The target is muconolactone Delta-isomerase.

Target sequence: MALFHVRMDVAIPRDLDPKVRDETIAKEKAYSQELQRSGKWPEIWRIVGQYSNISIFDVESADELHEILWNLPLFPYMNIEIMPLTKHGSDVK

Starting antibody Fv: VH: QVQLQQSGAELSKPGASVKMSCKASGYNIFTYAMHWIKQRPGQGLEWIGYIDLSRGKIEYNQNFKDKATLTADKSSSTAYMELSSLTSEDSAVYYCARRFVGLDYWGQGTTLTVSS VL: DIQLTQSPSSLAVSAGDNVTMSCKSSQSLLYSDDDTVLLAWYQQKPGQSPKLLIYWAYLRESGVPDRFTGSGSGTDFTLTISRVQVEDLAIYYCHQTLKQSTFGGGTKLEIK

In silico complex, binder last:
């Protein structure tokens, strides 16, 4: 398994139909919560004052992370930054 | 394209065992749990259990824990279900289905007929 | 275990009618807040595998026509089909995954 730090910045167009926007946001919540329950998305944190998050993904590979992110309902409106992580030498685990 | 291709129809005798397969393509079988569902002729859907390779978890419906054995092979992208000690009550169509926000992709079903 | 009870067991309507069918859960299906409901609806046409229609009680799966509407929360859920078409002939199942997965008994829809 591999850990990734992911920053997602979301910018939904002002002219998107409000019904479509609200439905897409609800689907995003459904997607993210299923991935959290499955253990693949162990942490998601609001960046204060921004429609953005800092997240930790625990997945098998970069290919799996890519598939997950690519299929997020809000993906078309996201800027995504990824940092691969590894175990730190000071970790007591 | 996500596809779940199930193995062909099975004809078996009471007391025997059968192992059927569900080959996944178009996605990483490790990413999503695979569920198995039974449907007897003219009857509803009955959940058998799931296998989740990424978490190493297998869960069974209590009614099937002594009947079904779920396995999967990541390298061949194939999930398996073995049914043991077959009786006529096991005659049904068996589906595999991928779990995400629901069971979003289903196999075509494998028909099992158990006859003397 | 969570039991799902669907009603009616069957119904027959004319094309163009609106229909509503019910799914009742023995326990609340709310997960963590009031809009997270682990209830899905499936359509099974004759001779076919089931197809996911609705997840989280009200979210339509991609490609599902907007005449299919899911609603409800807690223990009482409905699937509404407006302007029913001949191709909607199917059995409809509800399904929960809050606990160990269970299906309702199904509602058979026939078109006169």
């Amino acid at each position: 398994m591999a850990l990734f730090h992911v920053r997602m910045d979301v910018a939904i167009p002002r002219d998107l139909d409000p019904k479509v926007r609200d439905e897409t946001i609800a689907k995003e919540k459904a997607y993210s919560q299923e991935l959290q329950r499955s253990g693949k998305w162990p942490e998601i944190w609001r960046i204060v004052g921004q429609y953005s998050n800092i997240s930790i993904f625990d997945v098998e590979s970069a290919d799996e992370l890519h598939e997950i992110l690519w299929n997020l309902p809000l993906f078309p409106y996201m800027n995504i930054e990824i940092m691969p992580l590894t175990k730190h030498g000071s970790d007591v685990k | 394209q996500v596809q779940l291709q199930q193995s062909g129809a099975e004809l078996s005798k009471p007391g025997a065992s059968v192992k059927m397969s569900c080959k996944a393509s178009g996605y990483n079988i490790f990413t999503y749990a695979m569920h198995w569902i039974k449907q007897r002729p003219g009857q509803g859907l009955e959940w058998i259990g799931y296998i989740d390779l990424s978490r190493g978890k297998i869960e069974y419906n209590q009614n099937f824990k002594d009947k079904a054995t779920l396995t999967a092979d990541k390298s061949s992208s194939t999930a398996y279900m073995e049914l043991s000690s077959l009786t006529s009550e096991d005659s049904a169509v068996y589906y595999c289905a991928r779990r995400f926000v629901g069971l979003d992709y289903w196999g075509q079903g494998t028909t099992l007929t158990v006859s003397s | 275990d969570i039991q799902l009870t669907q009603s009616p067991s069957s119904l027959a309507v004319s094309a163009g009618d609106n229909v509503t069918m019910s799914c009742k859960s023995s326990q609340s299906l709310l997960y963590s807040d009031d809009d997270t409901v682990l209830l899905a609806w499936y359509q099974q046409k004759p001779g076919q595998s089931p197809k996911l229609l609705i997840y989280w009680a009200y979210l339509r799966e991609s490609g599902v026509p907007d005449r299919f509407t899911g609603s409800g929360s807690g223990t009482d859920f409905t699937l509404t089909i407006s302007r029913v078409q001949v191709e909607d002939l199917a059995i409809y199942y509800c399904h929960q995954t809050l606990k160990q997965s269970t299906f309702g008994g199904g509602t058979k829809l026939e078109i006169k």

All structures and effects here are predictions from modelling, and none has been checked by experiment.

Q: Can you explain what S to V at position L:32, D to V at L:35 and Y to F at L:55 do to binding? (H: and L: mark the antibody's heavy and light chains, each numbered sequentially; unprefixed residues are the target's.)

A: In the starting template, L:S32 has no steady contact, L:D35 forms a salt bridge with K29, and framework residue L:Y55 rests on A30. Predicted binding is about unchanged, so the template stays. L:F55 still covers A30, while L:V35 only grazes K29. A new salt bridge from L:R60 to E23 may offset the lost one.

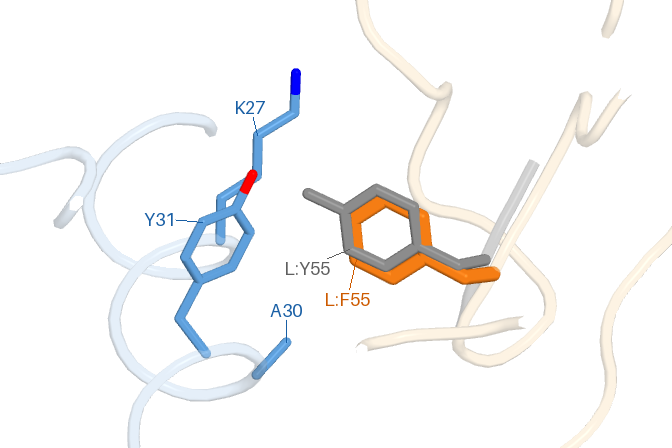
Y to F at L:55 near K27, A30 and Y31, with the old side chain gray, the new one orange and target residues blue. These views use one predicted model apiece and draw its polar contacts as dashes; the discussion ignores those that don't recur across predictions.

Q: Could N to L at position H:28 and F to H at H:30 give a tighter hold on the target?

A: In CDR-H1, H:N28 hydrogen-bonds to E60 and H:F30 lies against M1 and E60. No, the modelled hold stays similar, and neither substitution is kept. H:L28 merely brushes E64, and H:H30 retains E60. H:T31 swaps its hydrogen bond to E64 for a backbone one to K40, so losses and gains may roughly cancel.

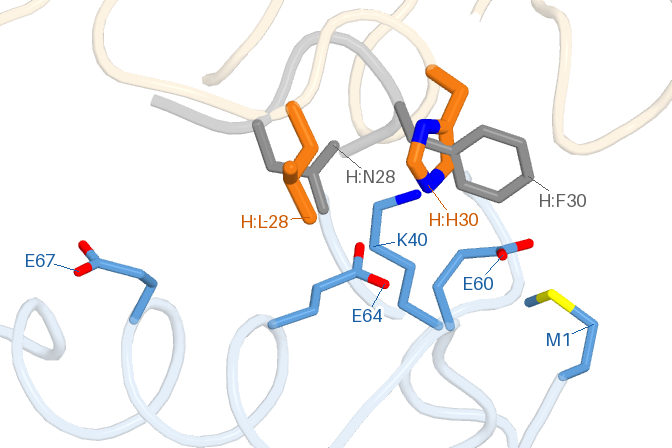
N to L at H:28 and F to H at H:30, with M1, E60 and E64.

Q: How would V to I at position H:101, Y to W at L:31 and T to D at L:36 change engagement?

A: H:V101 in CDR-H3 sits on A30 and Y31; in CDR-L1, L:Y31 leans on R37 and L:T36 hydrogen-bonds to Q33. Predicted engagement weakens, and the template stands. All three replacements keep those partners, and L:D36 adds a salt bridge with K29, so the contacts leave the decline unexplained.

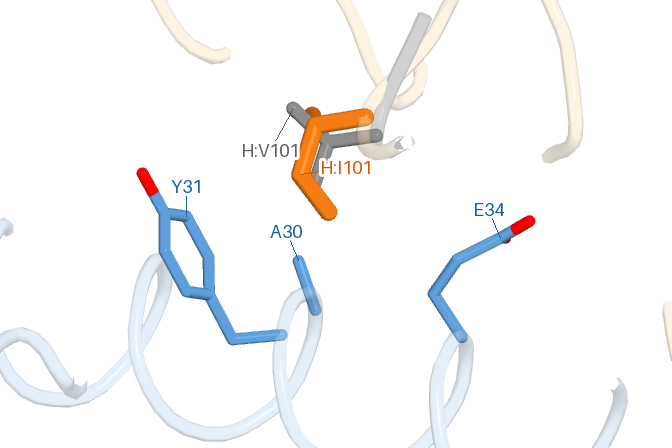
V to I at H:101, beside A30, Y31 and E34.

Q: What do L to T at position L:30, S to K at L:32 and W to H at L:56 do to binding?

A: The first two make no steady contact, while L:W56 in CDR-L2 covers K29, A30 and Q33. Predicted binding is enhanced, and all three enter the template. L:H56 keeps A30 and hydrogen-bonds to E34. A compact polar ring may suit this partly charged helix, though L:T30 and L:K32, still without steady contacts, could contribute indirectly.

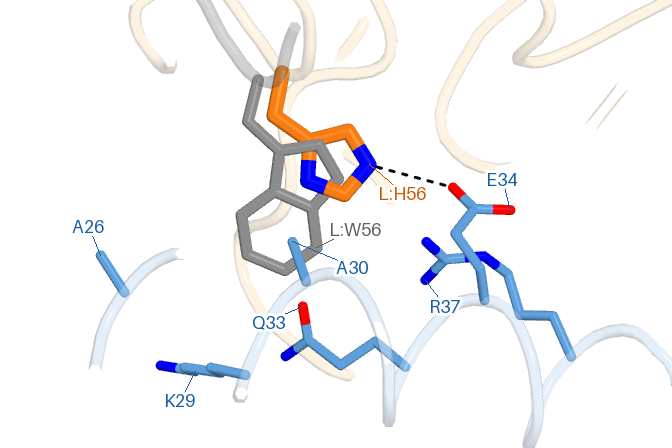
W to H at L:56, with K29, A30, Q33 and E34.

Q: Could N to Y at position H:28, F to L at H:100 and T to S at L:36 tighten the hold?

A: H:N28 bonds to E60, H:F100 contacts Y31, E34 and L35, and L:T36 bonds to Q33. Yes, a tighter hold is predicted, and all three are carried forward. H:Y28 keeps the E60 bond, lies along D63 and E64, and bonds through its backbone to E67. H:L100 retains Y31 and L35, and L:S36 bonds to both Q33 and R37. The broader coverage plausibly helps, but no substitution can be credited alone.

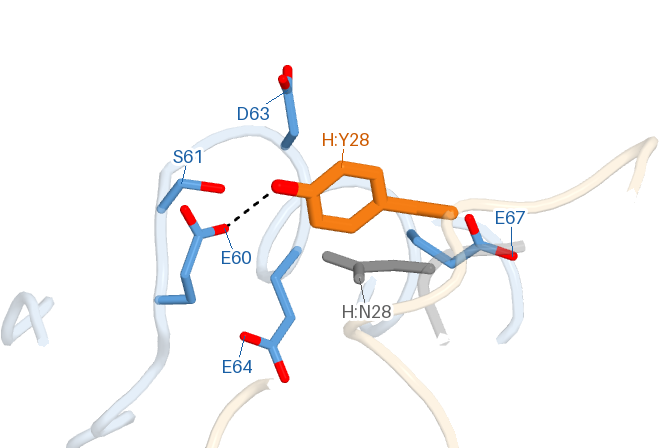
N to Y at H:28, with E60, D63, E64 and E67.

Q: How would F to H at position H:30 and D to Y at H:52 alter engagement?

A: H:F30 touches E60 and makes a backbone hydrogen bond to K40, while H:D52 in CDR-H2 forms a salt bridge with K40. Modelled engagement strengthens, and the pair joins the template. H:H30 hydrogen-bonds to E64, and H:Y52 rests on S38 and K40, bonding to the S38 backbone. These gains apparently outweigh the lost salt bridge and H:Y28's lost bonds to E60 and E67.

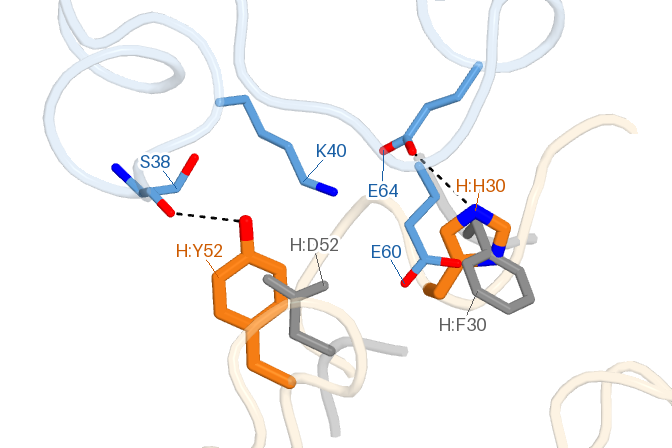
F to H at H:30 and D to Y at H:52, with S38, K40, E60 and E64.

Q: What do V to G at position H:101 and Y to V at L:55 do to binding?

A: Both original residues sit on A30, and H:V101 also meets Y31. Predicted binding is severely impaired, and the template is retained. No reliable bound arrangement emerges. Shrinking both side chains probably strips away the nonpolar cover for this patch of helix.

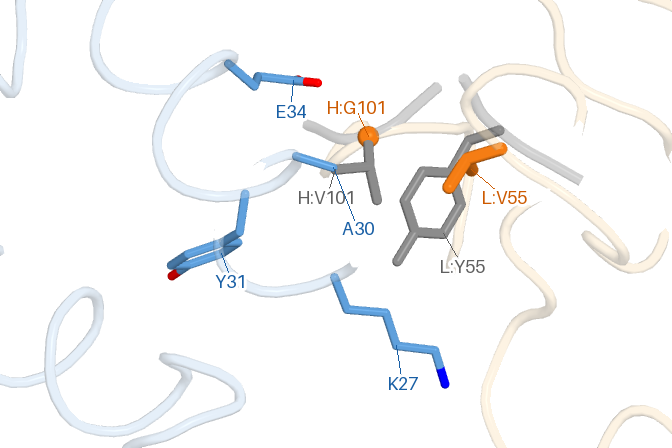
V to G at H:101 and Y to V at L:55, near A30 and Y31.

Q: Could Y to L at position H:28, S to A at L:36 and H to W at L:56 give a firmer hold?

A: H:Y28 spans D63, E64 and E67, L:S36 bonds to Q33 and R37, and L:H56 touches A30 and bonds to E34. No, the predicted hold is much looser, so all are dropped. H:L28 stays near its partners, but L:A36 has no hydroxyl to offer, L:W56 gives up E34, and L:D34 loses a salt bridge with R37. The thinner polar network is a plausible cause.

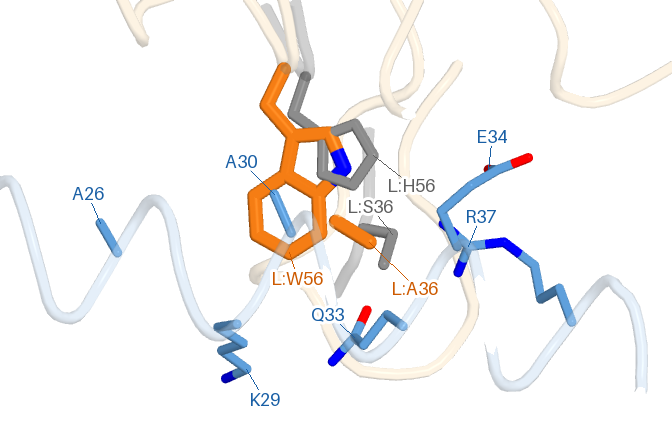
S to A at L:36 and H to W at L:56, with Q33, E34 and R37.

Q: How would Y to N at position H:32 and Y to P at L:55 affect engagement?

A: H:Y32 lightly brushes L35, E67 and I68, and L:Y55 rests on A30. Computed engagement weakens sharply, and the template stays. H:N32 only grazes K40, L:P55 has no steady contact, and H:T31 loses its E64 bond and I68 contact. Removing the rings may leave gaps, and proline could also distort the backbone.

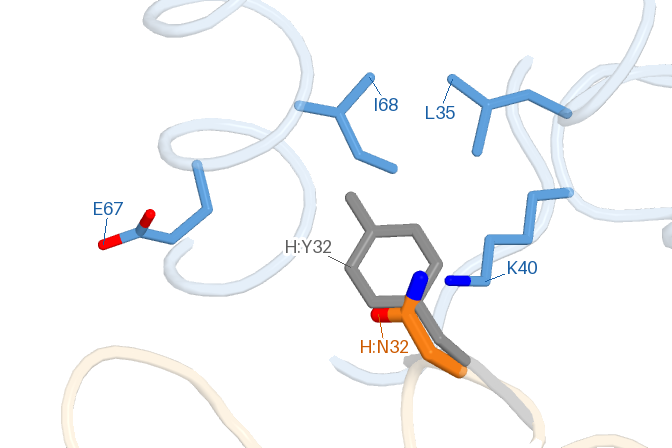
Y to N at H:32, with L35, K40, E67 and I68.

Q: What do Y to N at position L:31, H to R at L:56 and L to F at L:59 do to binding?

A: L:Y31 leans on R37, L:H56 meets A30 and E34, and L:L59 covers A26 and K27. Predicted binding is impaired, and none is adopted. L:R56 gains a salt bridge with E34 and a bond to Q33 but brings positive charge close to R37. L:N31 scarcely reaches R37 and L:F59 loses K27, so repulsion and poorer packing may both count.

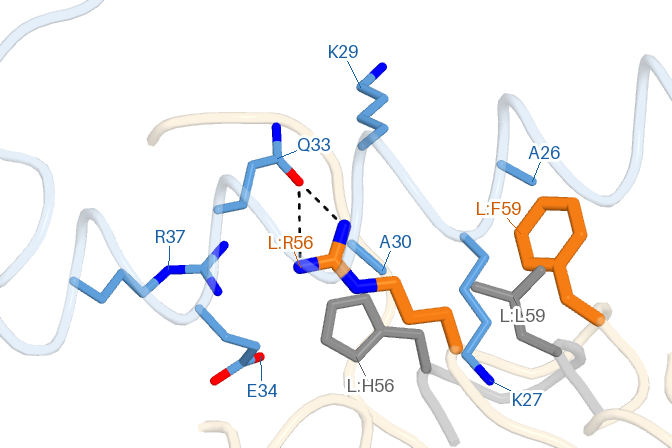
H to R at L:56 and L to F at L:59, with A26, K27, E34 and R37.

Q: Could S to G at position H:54, Y to W at L:55 and L to Y at L:59 tighten the hold?

A: H:S54 hydrogen-bonds to K40 and E60, L:Y55 covers A30, and L:L59 meets A26 and K27. No, the modelled hold is far looser, and the template stands. Glycine forfeits both bonds. L:W55 shifts to A26 and K27 and L:Y59 to E23 and A26, suggesting that these larger rings fit the helix less well.

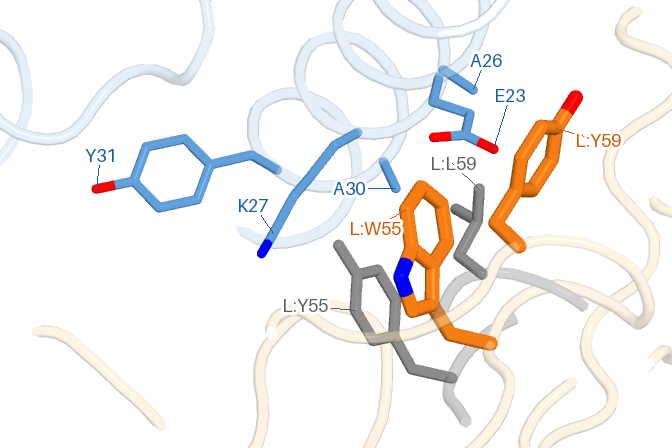
Y to W at L:55 and L to Y at L:59, with E23, A26, K27 and A30.

Q: How would Y to E at position H:28, Y to F at L:55 and Y to W at L:58 change engagement?

A: H:Y28 lies along D63, E64 and E67, L:Y55 sits on A30, and L:Y58 skims A26. Predicted engagement weakens, so the template is unchanged. L:F55 covers A30 and Y31, and L:W58 settles on A26, but H:E28 has no steady partner. Glutamate facing an acidic patch is the likeliest liability, since L:F55 was tolerated in the first step.

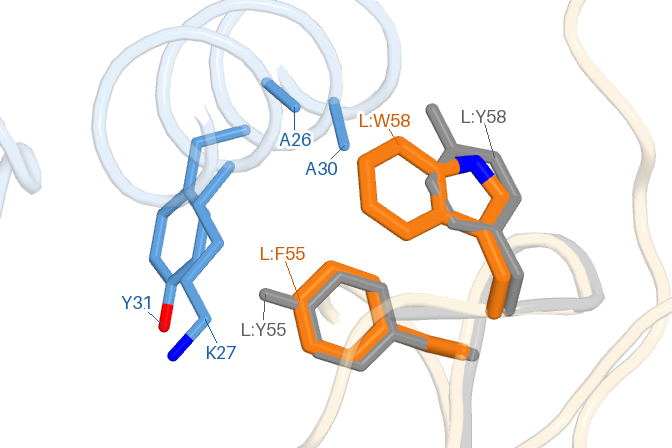
Y to F at L:55 and Y to W at L:58, with A26, A30 and Y31.

Q: What do Y to F at position H:32, L to F at H:100 and L to R at L:38 do to binding?

A: H:Y32 makes only glancing contacts, H:L100 sits on Y31 and L35, and L:L38 rests on R37. Predicted binding is about the same, and the template stays. H:F32 grazes L35, and H:F100 adds contact with E34. L:R38 forms a salt bridge with E34, perhaps offset by its closeness to R37 and the loss of L:S36's hydrogen bonds.

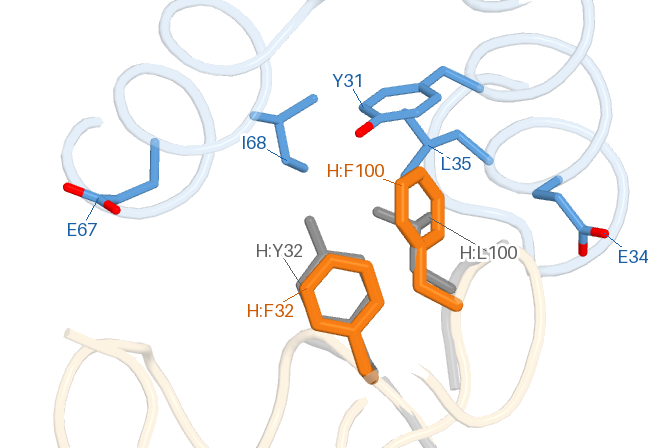
Y to F at H:32 and L to F at H:100, with Y31, E34 and L35.

Q: Could L to N at position H:100 and V to W at H:101 give a tighter hold?

A: Together these CDR-H3 residues cover A30, Y31 and L35. No, a much looser hold is predicted, and both are discarded. Polar H:N100 loses L35 and hardly reaches Y31, probably leaving a hydrophobic patch poorly covered. H:W101 keeps A30 and Y31, but its bulk may disturb nearby light-chain contacts with K27 and E34, which are lost.

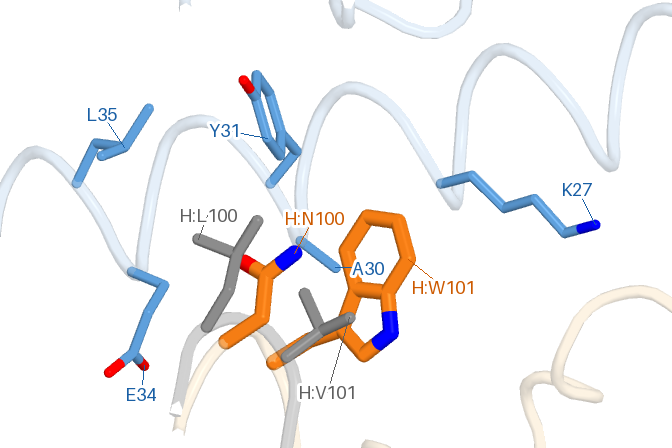
L to N at H:100 and V to W at H:101, with A30, Y31 and L35.

Q: How would Y to K at position H:28 and S to R at L:36 affect engagement?

A: H:Y28 covers D63, E64 and E67, and L:S36 bonds to Q33 and R37. Modelled engagement weakens greatly, and the template is retained. Despite the acidic surroundings, H:K28 finds no steady partner. L:R36 touches Q33 without either bond and sits near R37, so lost packing and repulsion probably combine.

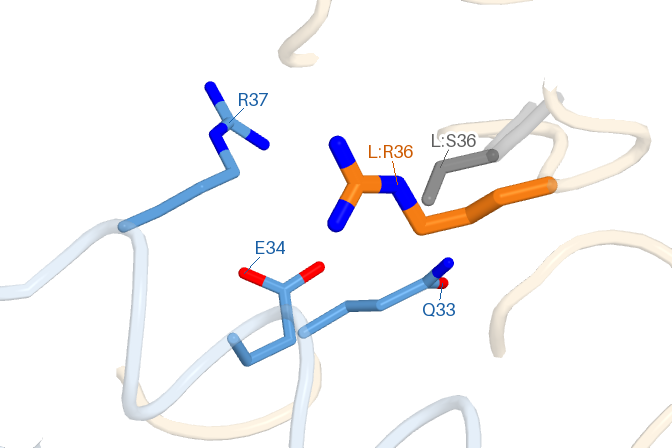
S to R at L:36, with Q33, E34 and R37.

Q: What do Y to L at position H:28 and T to V at L:30 do to binding?

A: H:Y28 lies on the same acidic patch, while L:T30 has no steady contact. Predicted binding is heavily impaired, and neither is kept. H:L28 still touches D63, E64 and E67 and adds a backbone bond to E67, while L:V30 remains without a partner. H:T31 trades its E64 bond for one to E67, but the contacts do not account for so large a drop.

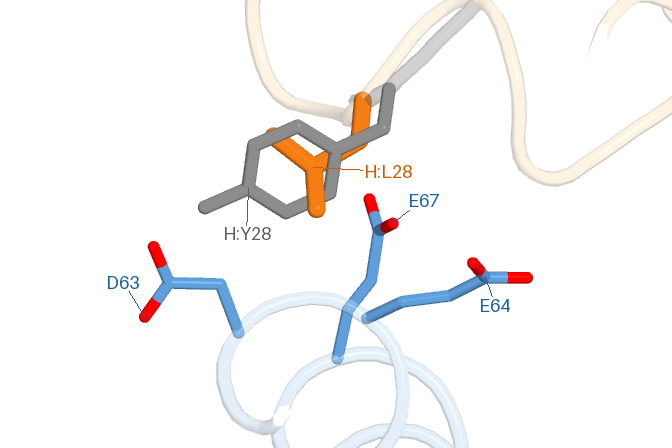
Y to L at H:28, with D63, E64 and E67.

The best design overall is the template from the sixth step, predicted to bind far better than the start. It carries H:Y28, H:H30, H:Y52, H:L100, L:T30, L:K32, L:S36 and L:H56.

Final sequence: VH: QVQLQQSGAELSKPGASVKMSCKASGYYIHTYAMHWIKQRPGQGLEWIGYIYLSRGKIEYNQNFKDKATLTADKSSSTAYMELSSLTSEDSAVYYCARRLVGLDYWGQGTTLTVSS VL: DIQLTQSPSSLAVSAGDNVTMSCKSSQSLTYKDDDSVLLAWYQQKPGQSPKLLIYHAYLRESGVPDRFTGSGSGTDFTLTISRVQVEDLAIYYCHQTLKQSTFGGGTKLEIK

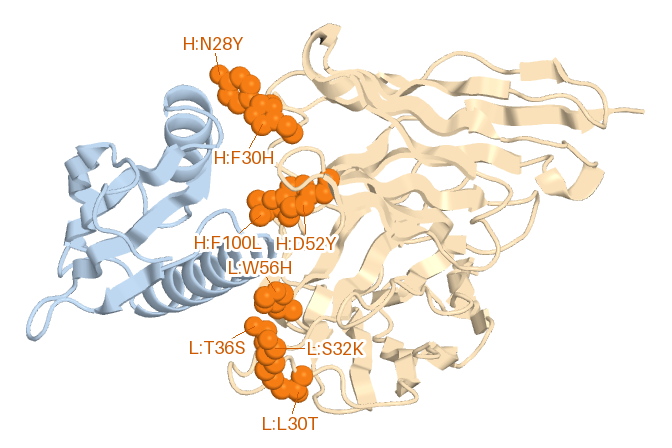
The final complex, with the target pale blue, the binder pale orange and side chains that differ from the start as orange spheres.

Q: What does this target want from a binder?

A: Substitutions came in groups, so individual preferences are inferences. Over A30, Y31 and L35, the predictions favor nonpolar cover: leucine or phenylalanine at H:100, valine at H:101 and tyrosine or phenylalanine at L:55, with leucine at L:59 on A26 and K27. Around Q33, E34 and R37, they favor compact hydrogen-bonding residues at L:36 and L:56, alongside packing from L:Y31 and salt bridges from H:R99 and L:D34.

Along the acidic stretch from E60 to E67, they favor tyrosine at H:28, hydrogen bonds from H:H30, H:T31 and H:S54, and the H:K74 salt bridge to E60. H:Y52 covers S38 and K40.

The predictions argue against leucine or a charge in place of H:Y28, a polar residue at H:100, large size changes at H:101 or L:55, and arginine crowding R37. An added salt bridge is no guarantee of better predicted binding.